Q: The target is the bacterial large ribosomal subunit protein bL9, with this sequence: MNQEVILKSPVKGLGAEADMVRVKPGYARNYLFPRGLATPVNASSKRQIESLKKRRQEREVAEAAATQERAAKLGKLALAFELKQAQEGAEKLFGAITATEIAAALAEKGFEVERRDVIVAKAINHVGEHDVTVDLGYSVKVQIKVKVTGNTDENFERPVKSRRPKKTVAAEEPDKKS

The starting minibinder is: SSESLRLTRRFLQIFQRFLQNFRRKGRREARRFMRRMNRILRRLRREGDRDAYRHLRRLLRIMEEIFREEFPDFDQ

Predicted structure:
């Protein structure tokens, strides 16, 4: 004769938290209950657990949909950066665009992303379009486009922080692009 | 219901898989994706799970807007 129990924790081969499962009474009594892995079911607690299970499922759907929405919006983004270029037309540039700079640019666009979640597989140090992967968690990853152009102005210094609330920052320097 | 959960999980799996190479997807793949996802969404509506339906419908509308920007002739 089997007994219905509600799992309080995931049990391998049996189910996940809040699952109602049928088990041998000895298994429940000698293993599940003493270890706090399950609790007995009655009609009242059965309805209560089903209600909680439904609420958990609704939260999980909402969170998954929100994460996918962020991924879809991020997948549309293109970021633009300038690096110093030795001469006009040179493919290689001085320096490379870092994950920190990409995270800062994303924050300016309203996407809060940690530097460690920005994955730059190959150094971004030449003119062109580059793909950068952003890890949003929950196994959701998205690629964004990073466009890099060259600047031949010998006095050009790229900003490490994209913006500074600093009194003396008036367009940094007048642009002297060649 | 268990069918509603199955449909929701299938929807999110397909969605995530599509986004993995999102920038390389063409108009035909985008149209096929939308047709498949709308079929799942209609089945979900028939199951009566209004909460899941609302969230997933919103997600598809975001994708539709993105496709219209990417592919000028998307609705043709």
């Amino acid at each position: 004769m089997n007994q219905e129990v509600i799992l309080k924790s995931p049990v391998k081969g049996l189910g996940a938290e809040a699952d109602m499962v049928r088990v041998k009474p000895g298994y429940a009594r000698n293993y599940l209950f003493p270890r706090g892995l399950a609790t007995p079911v009655n009609a009242s607690s059965k309805r209560q657990i089903e209600s909680l299970k439904k609420r958990r499922q609704e939260r999980e759907v909402a969170e998954a949909a929100a994460t996918q929405e962020r991924a879809a919006k991020l997948g549309k983004l293109a970021l633009a950066f300038e690096l110093k270029q030795a001469q006009e037309g040179a493919e290689k540039l001085f320096g490379a665009i870092t994950a920190t700079e990409i995270a800062a640019a994303l924050a300016e666009k309203g996407f809060e992303v940690e530097r460690r979640d920005v994955i730059v597989a190959k150094a971004i140090n030449h003119v062109g379009e580059h793909d950068v992967t952003v890890d949003l968690g929950y196994s959701v990853k998205v690629q964004i486009k990073v466009k890099v152009t060259g600047n031949t102005d010998e006095n050009f210094e790229r900003p490490v922080k994209s913006r500074r609330p600093k009194k003396t920052v008036a367009a940094e320097e007048p642009d002297k692009k060649s | 219901s268990s069918e509603s959960l199955r449909l929701t999980r299938r929807f999110l799996q397909i969605f995530q898989r599509f986004l993995q190479n999102f920038r390389r997807k063409g108009r035909r793949e985008a149209r096929r994706f939308m047709r498949r996802m709308n079929r799942i969404l209609r089945r979900l509506r028939r199951e009566g799970d209004r909460d899941a339906y609302r969230h997933l419908r919103r997600l598809l509308r975001i994708m539709e807007e993105i496709f219209r920007e990417e592919f000028p002739d998307f609705d043709q």

A: Every rise, fall or lack of change described here, like every structure, is a computational estimate rather than a measurement.

Q: What does the substitution E70->D do in the binder's third helix?

A: Predicted affinity rises, and this design becomes the incumbent. Both glutamate and aspartate form a salt bridge with target K76. The shorter side chain may hold that charge pair with less flexibility, but the contacts alone don't explain the gain.

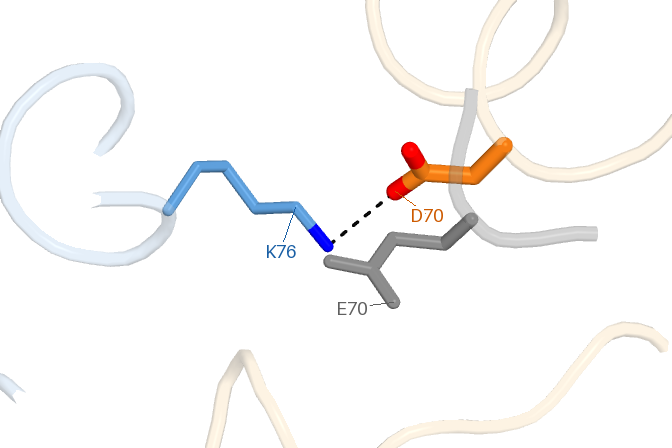
E70->D beside target K76, with the old side chain in gray, the new one in orange and the target in blue. Throughout, dashed lines are the polar contacts of just the one model drawn; the discussion ignores those that don't recur across predictions.

Q: What about F15->Y and Q20->L in the first helix, with L59->Y in the third?

A: The variant is far less likely to bind, by the model, so the incumbent stays. Binder F15 lay against target Q68, L59 against Q68 and E69, and Q20 only grazed Q143. The variant has no reliable placement, so its contacts are unknown. Two tyrosines might crowd the area around Q68, though no single substitution can be blamed.

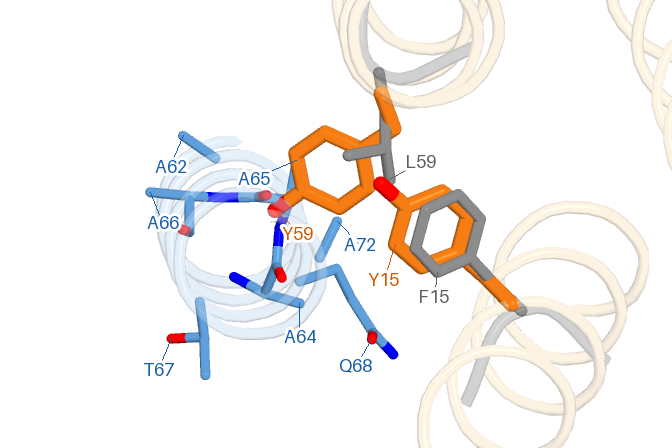
L59->Y and F15->Y laid onto the earlier design's pose, near target A65, Q68 and A72.

Q: How does D51->V fare, in the third helix?

A: It raises predicted affinity and is carried forward. Binder D51 pressed against target E58, putting two negative charges together. Valine keeps the contact without the charge, which probably relieves repulsion. Elsewhere, binder L12 picks up target A64, while binder D49 now sits near E58, so some like-charge strain may remain.

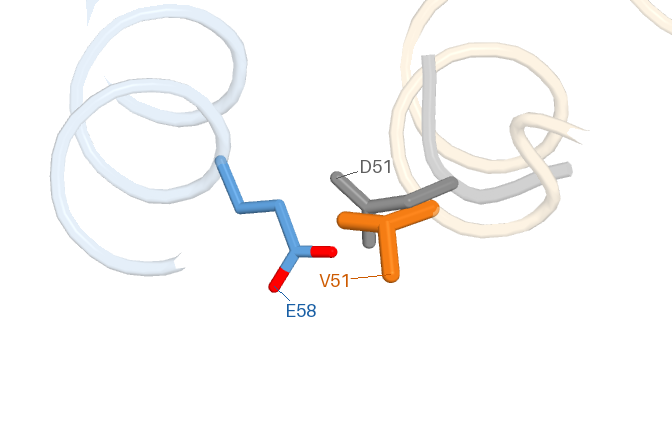
D51->V next to target E58.

Q: Suppose L19->F, H55->F and L59->Q go in together.

A: Predicted affinity falls sharply, and the incumbent stands. Binder L19 rested on target A71 and A72, H55 on A62, and L59 on Q68 and E69. No dependable pose emerges for the variant. Alanines make a shallow surface where the phenylalanines may fit poorly, and glutamine gives up leucine's nonpolar character, but these effects can't be separated.

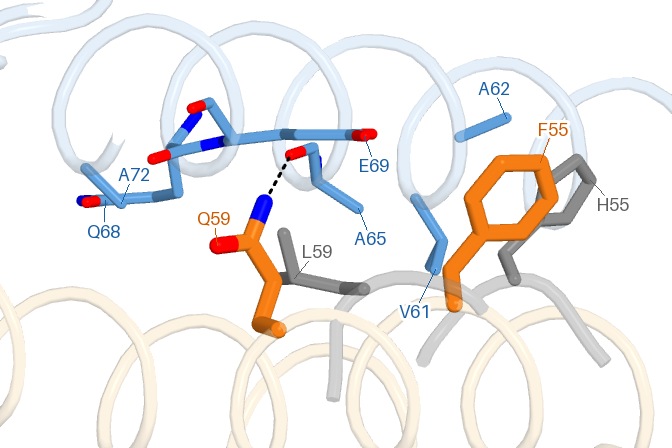
L59->Q and H55->F facing target V61, A62, Q68 and E69.

Q: And the combination of L5->K, F15->L and D70->N?

A: By the model, it is much less likely to bind, and it is dropped. In the incumbent, binder L5 touches target Q57, F15 covers Q68, and D70 pairs with K76. The variant's position on the target is again uncertain. It puts a charge at a nonpolar contact, removes an aromatic ring and neutralizes a salt bridge partner, any of which could be costly.

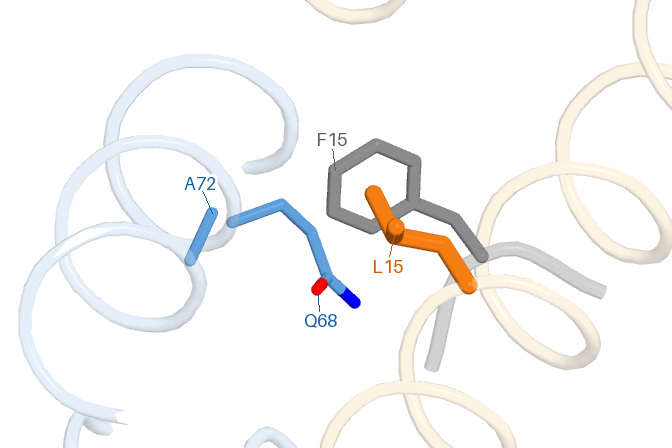
F15->L near target Q68 and A72.

Q: What comes of L5->M, L19->M and F22->Y, the last in the loop after the first helix?

A: There is a large fall in predicted affinity, so none is kept. Binder M5 still meets target Q57, but M19 retains A72 while losing A71. F22 had spread across target A72, G75 and K76, whereas Y22 only brushes K76. Losing that coverage is a plausible cause, though the trial doesn't isolate it.

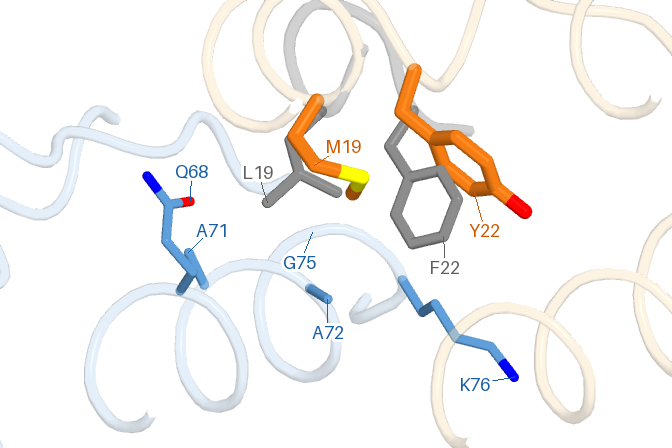
L19->M and F22->Y by target A71, A72, G75 and K76.

Q: What happens with L19->T, Q20->F and R23->Q, around the end of the first helix?

A: This design is more likely to bind, by the model, and takes over as the incumbent. Binder T19 keeps target A72 and gives up A71. Where Q20 had no lasting contact, F20 lies along the target strand at K141, V142 and Q143, with a hydrogen bond between its backbone and that of Q143.

Binder R23 had a salt bridge to target D131 and a hydrogen bond to the Q143 backbone, but sat close to the positive K145. Neutral Q23 instead hydrogen bonds to the backbone of G75 and L77 and nestles against K76 and K145. Binder H55 also gains target V61. The new strand contact and the relief of repulsion may both help, but credit belongs to the set.

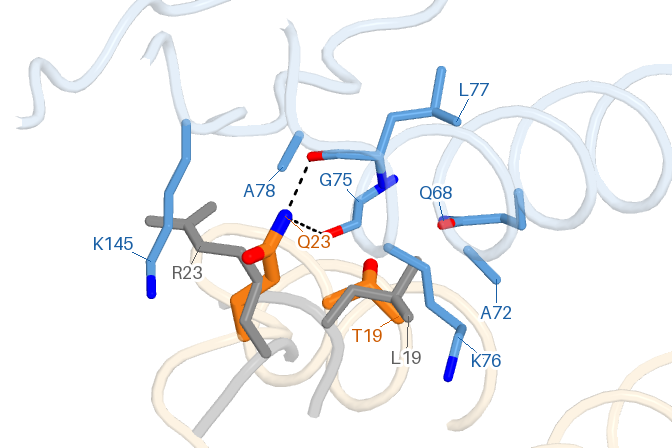
R23->Q and L19->T among target A72, G75, K76, L77 and K145.

Q: Does I62->T, in the third helix, make a difference?

A: Predicted affinity stays about level, and the incumbent remains. Threonine keeps isoleucine's contact with target E69 and adds a hydrogen bond to it. The binder's own E69 replaces D70 as the partner of target K76, and binder H55 loses target V61. These gains and losses may offset each other.

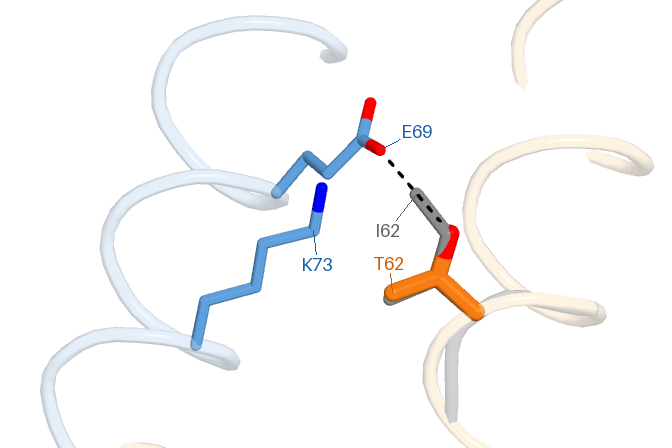
I62->T near target E69 and K73, with the old binder laid onto the new pose.

Q: And I62->V?

A: The variant is about as likely to bind, by the model, so I62 stays. Valine touches target E69 just as isoleucine does, suggesting that the extra carbon contributes little.

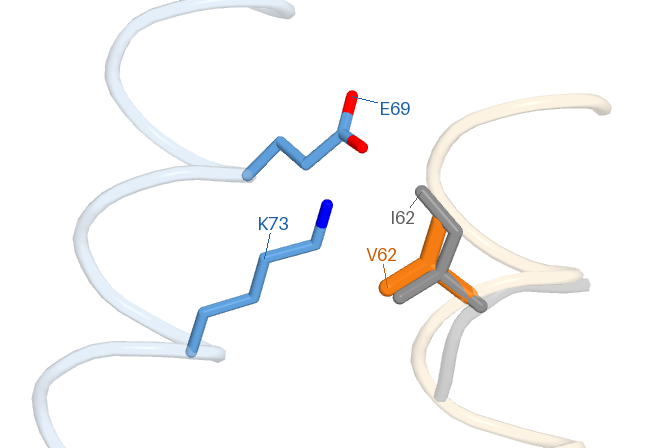
I62->V beside target E69 and K73.

Q: How do F15->Y, Q16->M and N21->E work out?

A: Predicted affinity drops steeply, and the variant is set aside. Binder Y15 keeps the contacts with target Q68 and A72. M16 stays on V140 and adds a backbone hydrogen bond to Q68, while E21 loses asparagine's faint touch on Q143.

Binder T19 gains target A71 and binder E69 pairs with K76, but F20 loses its backbone bond to Q143, and F22 leaves A72 and G75. The harm may therefore come through neighbors of the substituted residues.

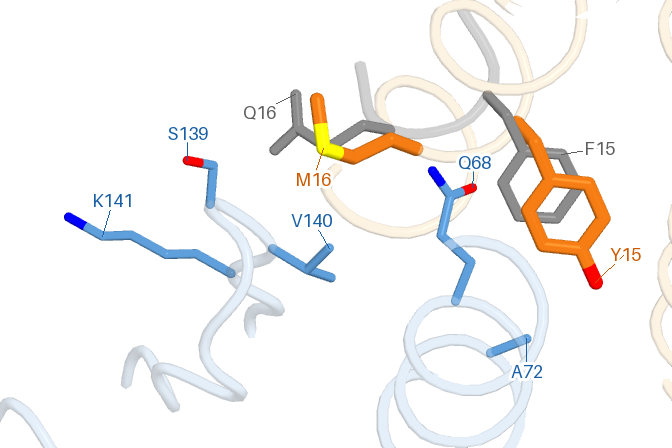
Q16->M and F15->Y near target Q68, A72 and V140.

Q: What about N21->F, F22->W and R24->K, all in the loop?

A: They make the design less likely to bind, by the model, and the incumbent holds. Binder F21 finds no stable partner, where N21 skimmed target Q143. W22 keeps G75 and K76 but loses A72, and K24 preserves the salt bridge with D131. Binder Q23 also comes away from target K76, which binder E69 now pairs with. Tryptophan may be too bulky here, though it isn't tested alone.

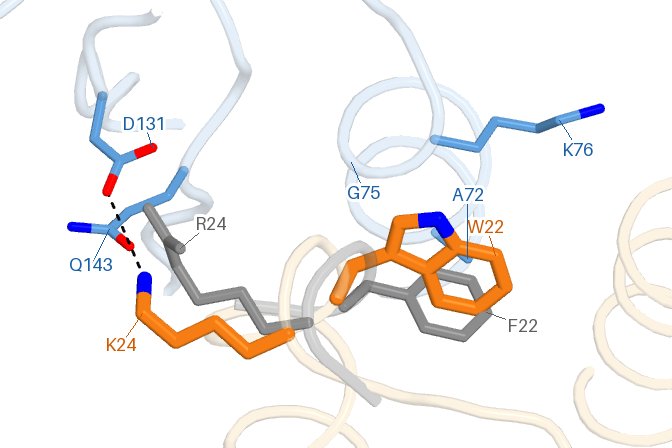
F22->W and R24->K with target A72, G75, K76 and D131.

Q: What is the result of L12->V, T19->A and Q23->N?

A: Predicted affinity falls a long way, so the incumbent is unchanged. Binder L12 touched target A64 and made a backbone hydrogen bond to Q68, but V12 holds neither. A19 leaves target A72 and scarcely reaches V142. N23 hydrogen bonds to D131, abandoning glutamine's contacts with G75, K76, L77 and K145.

Binder F22 also loses target A72, although Q16 gains a hydrogen bond to the S139 backbone. Each substitution shortens a side chain, so lost reach is a reasonable shared explanation.

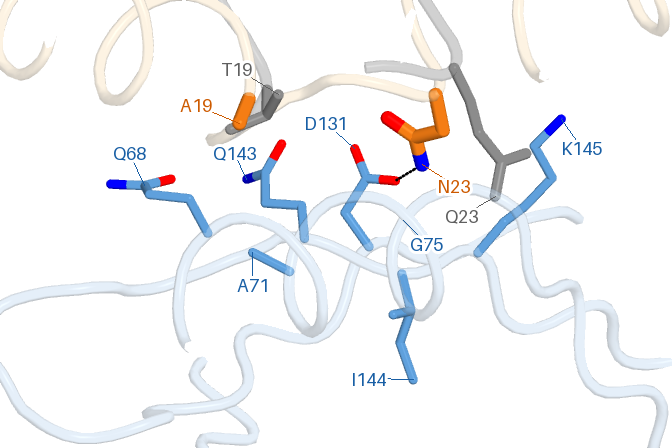
Q23->N and T19->A among target A71, G75, D131 and K145.

Q: What does I62->Y do?

A: It leaves predicted affinity essentially unchanged and isn't adopted. Tyrosine extends the contact from target E69 to A72 and K73, while binder T19 loses A72. With threonine and valine also neutral, this position appears tolerant of both size and polarity.

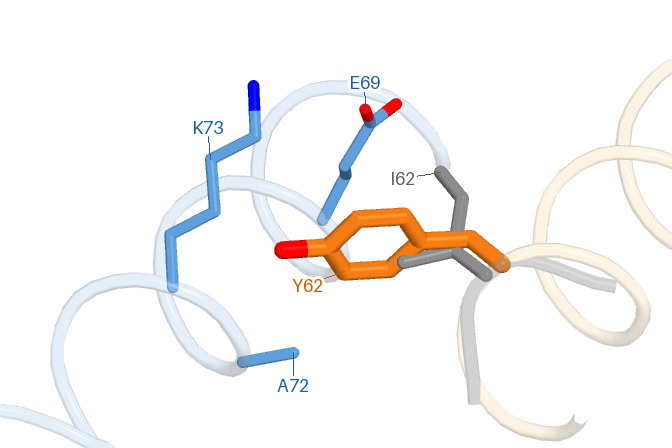
I62->Y against target E69, A72 and K73.

Q: How about R24->H in the loop?

A: The model finds it roughly as likely to bind, and R24 stays. The salt bridge with target D131 becomes a hydrogen bond. Binder E69 gains target K76, while F15 and T19 lose A72 and H55 loses V61. A full positive charge seems unnecessary at position 24.

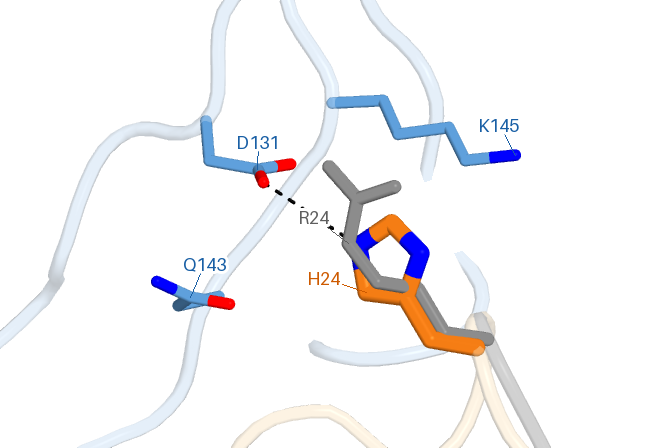
R24->H near target D131, Q143 and K145.

Q: And F20->L and F22->L, with R27->E in the second helix?

A: Predicted affinity holds about steady, so the incumbent is retained. Binder L20 keeps target K141, V142 and the backbone bond to Q143, though it no longer lies against that residue. L22 keeps A72 and G75 but not K76. Neither residue at position 27 engages the target consistently.

Binder Q16 gains a hydrogen bond to the target S139 backbone, and T19 regains A71. In this combination, leucine seems an adequate stand-in for both rings.

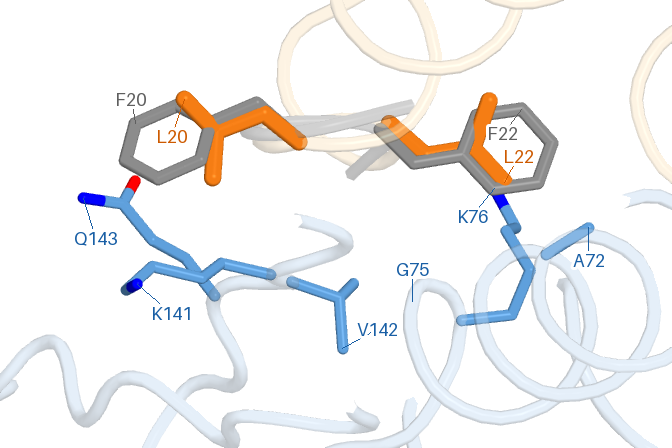
F20->L and F22->L near target A72, G75, K141 and V142, with the old binder laid onto the new pose.

Q: Which design is best overall?

A: The one carrying E70->D, D51->V, L19->T, Q20->F and R23->Q. Its predicted affinity is far above that of the start, and its interface is modelled with confidence. Its sequence is: SSESLRLTRRFLQIFQRFTFNFQRKGRREARRFMRRMNRILRRLRREGDRVAYRHLRRLLRIMEEIFREDFPDFDQ

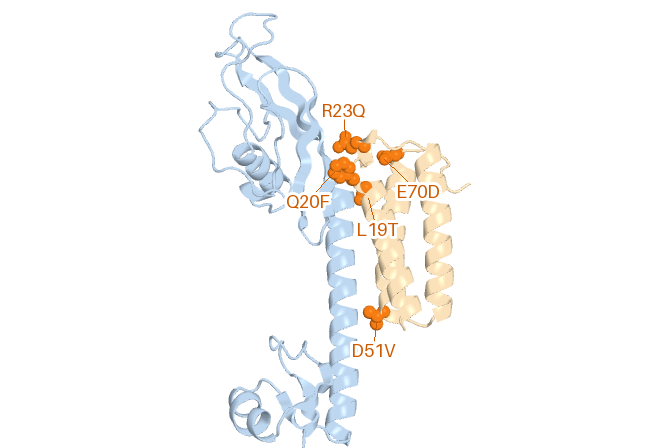
The whole final complex, with the target in pale blue, the binder in pale orange and the side chains that differ from the start as orange spheres.

Q: What does this target want from a binder?

A: The predictions favor mostly nonpolar coverage of the target helix from V61 to K76, supplied by binder L12, F15, T19, F22, H55 and L59. Position 20 suits phenylalanine or leucine against the target's K141 to Q143 strand, and position 23 suits glutamine reaching the G75 and L77 backbone.

Around that core, they favor aspartate at 70 for target K76, arginine or histidine at 24 for D131, and an uncharged residue such as valine at 51 beside E58. Binder R58 keeps its salt bridge with target E69 but is never varied, and position 62 is permissive.

Avoid an acid against target E58, and probably a positive charge against K145. Be wary of replacing binder F15 or L59, enlarging F22, or shortening L12, T19 and Q23. All of these lower predicted affinity, though only in combinations, so their individual costs remain uncertain.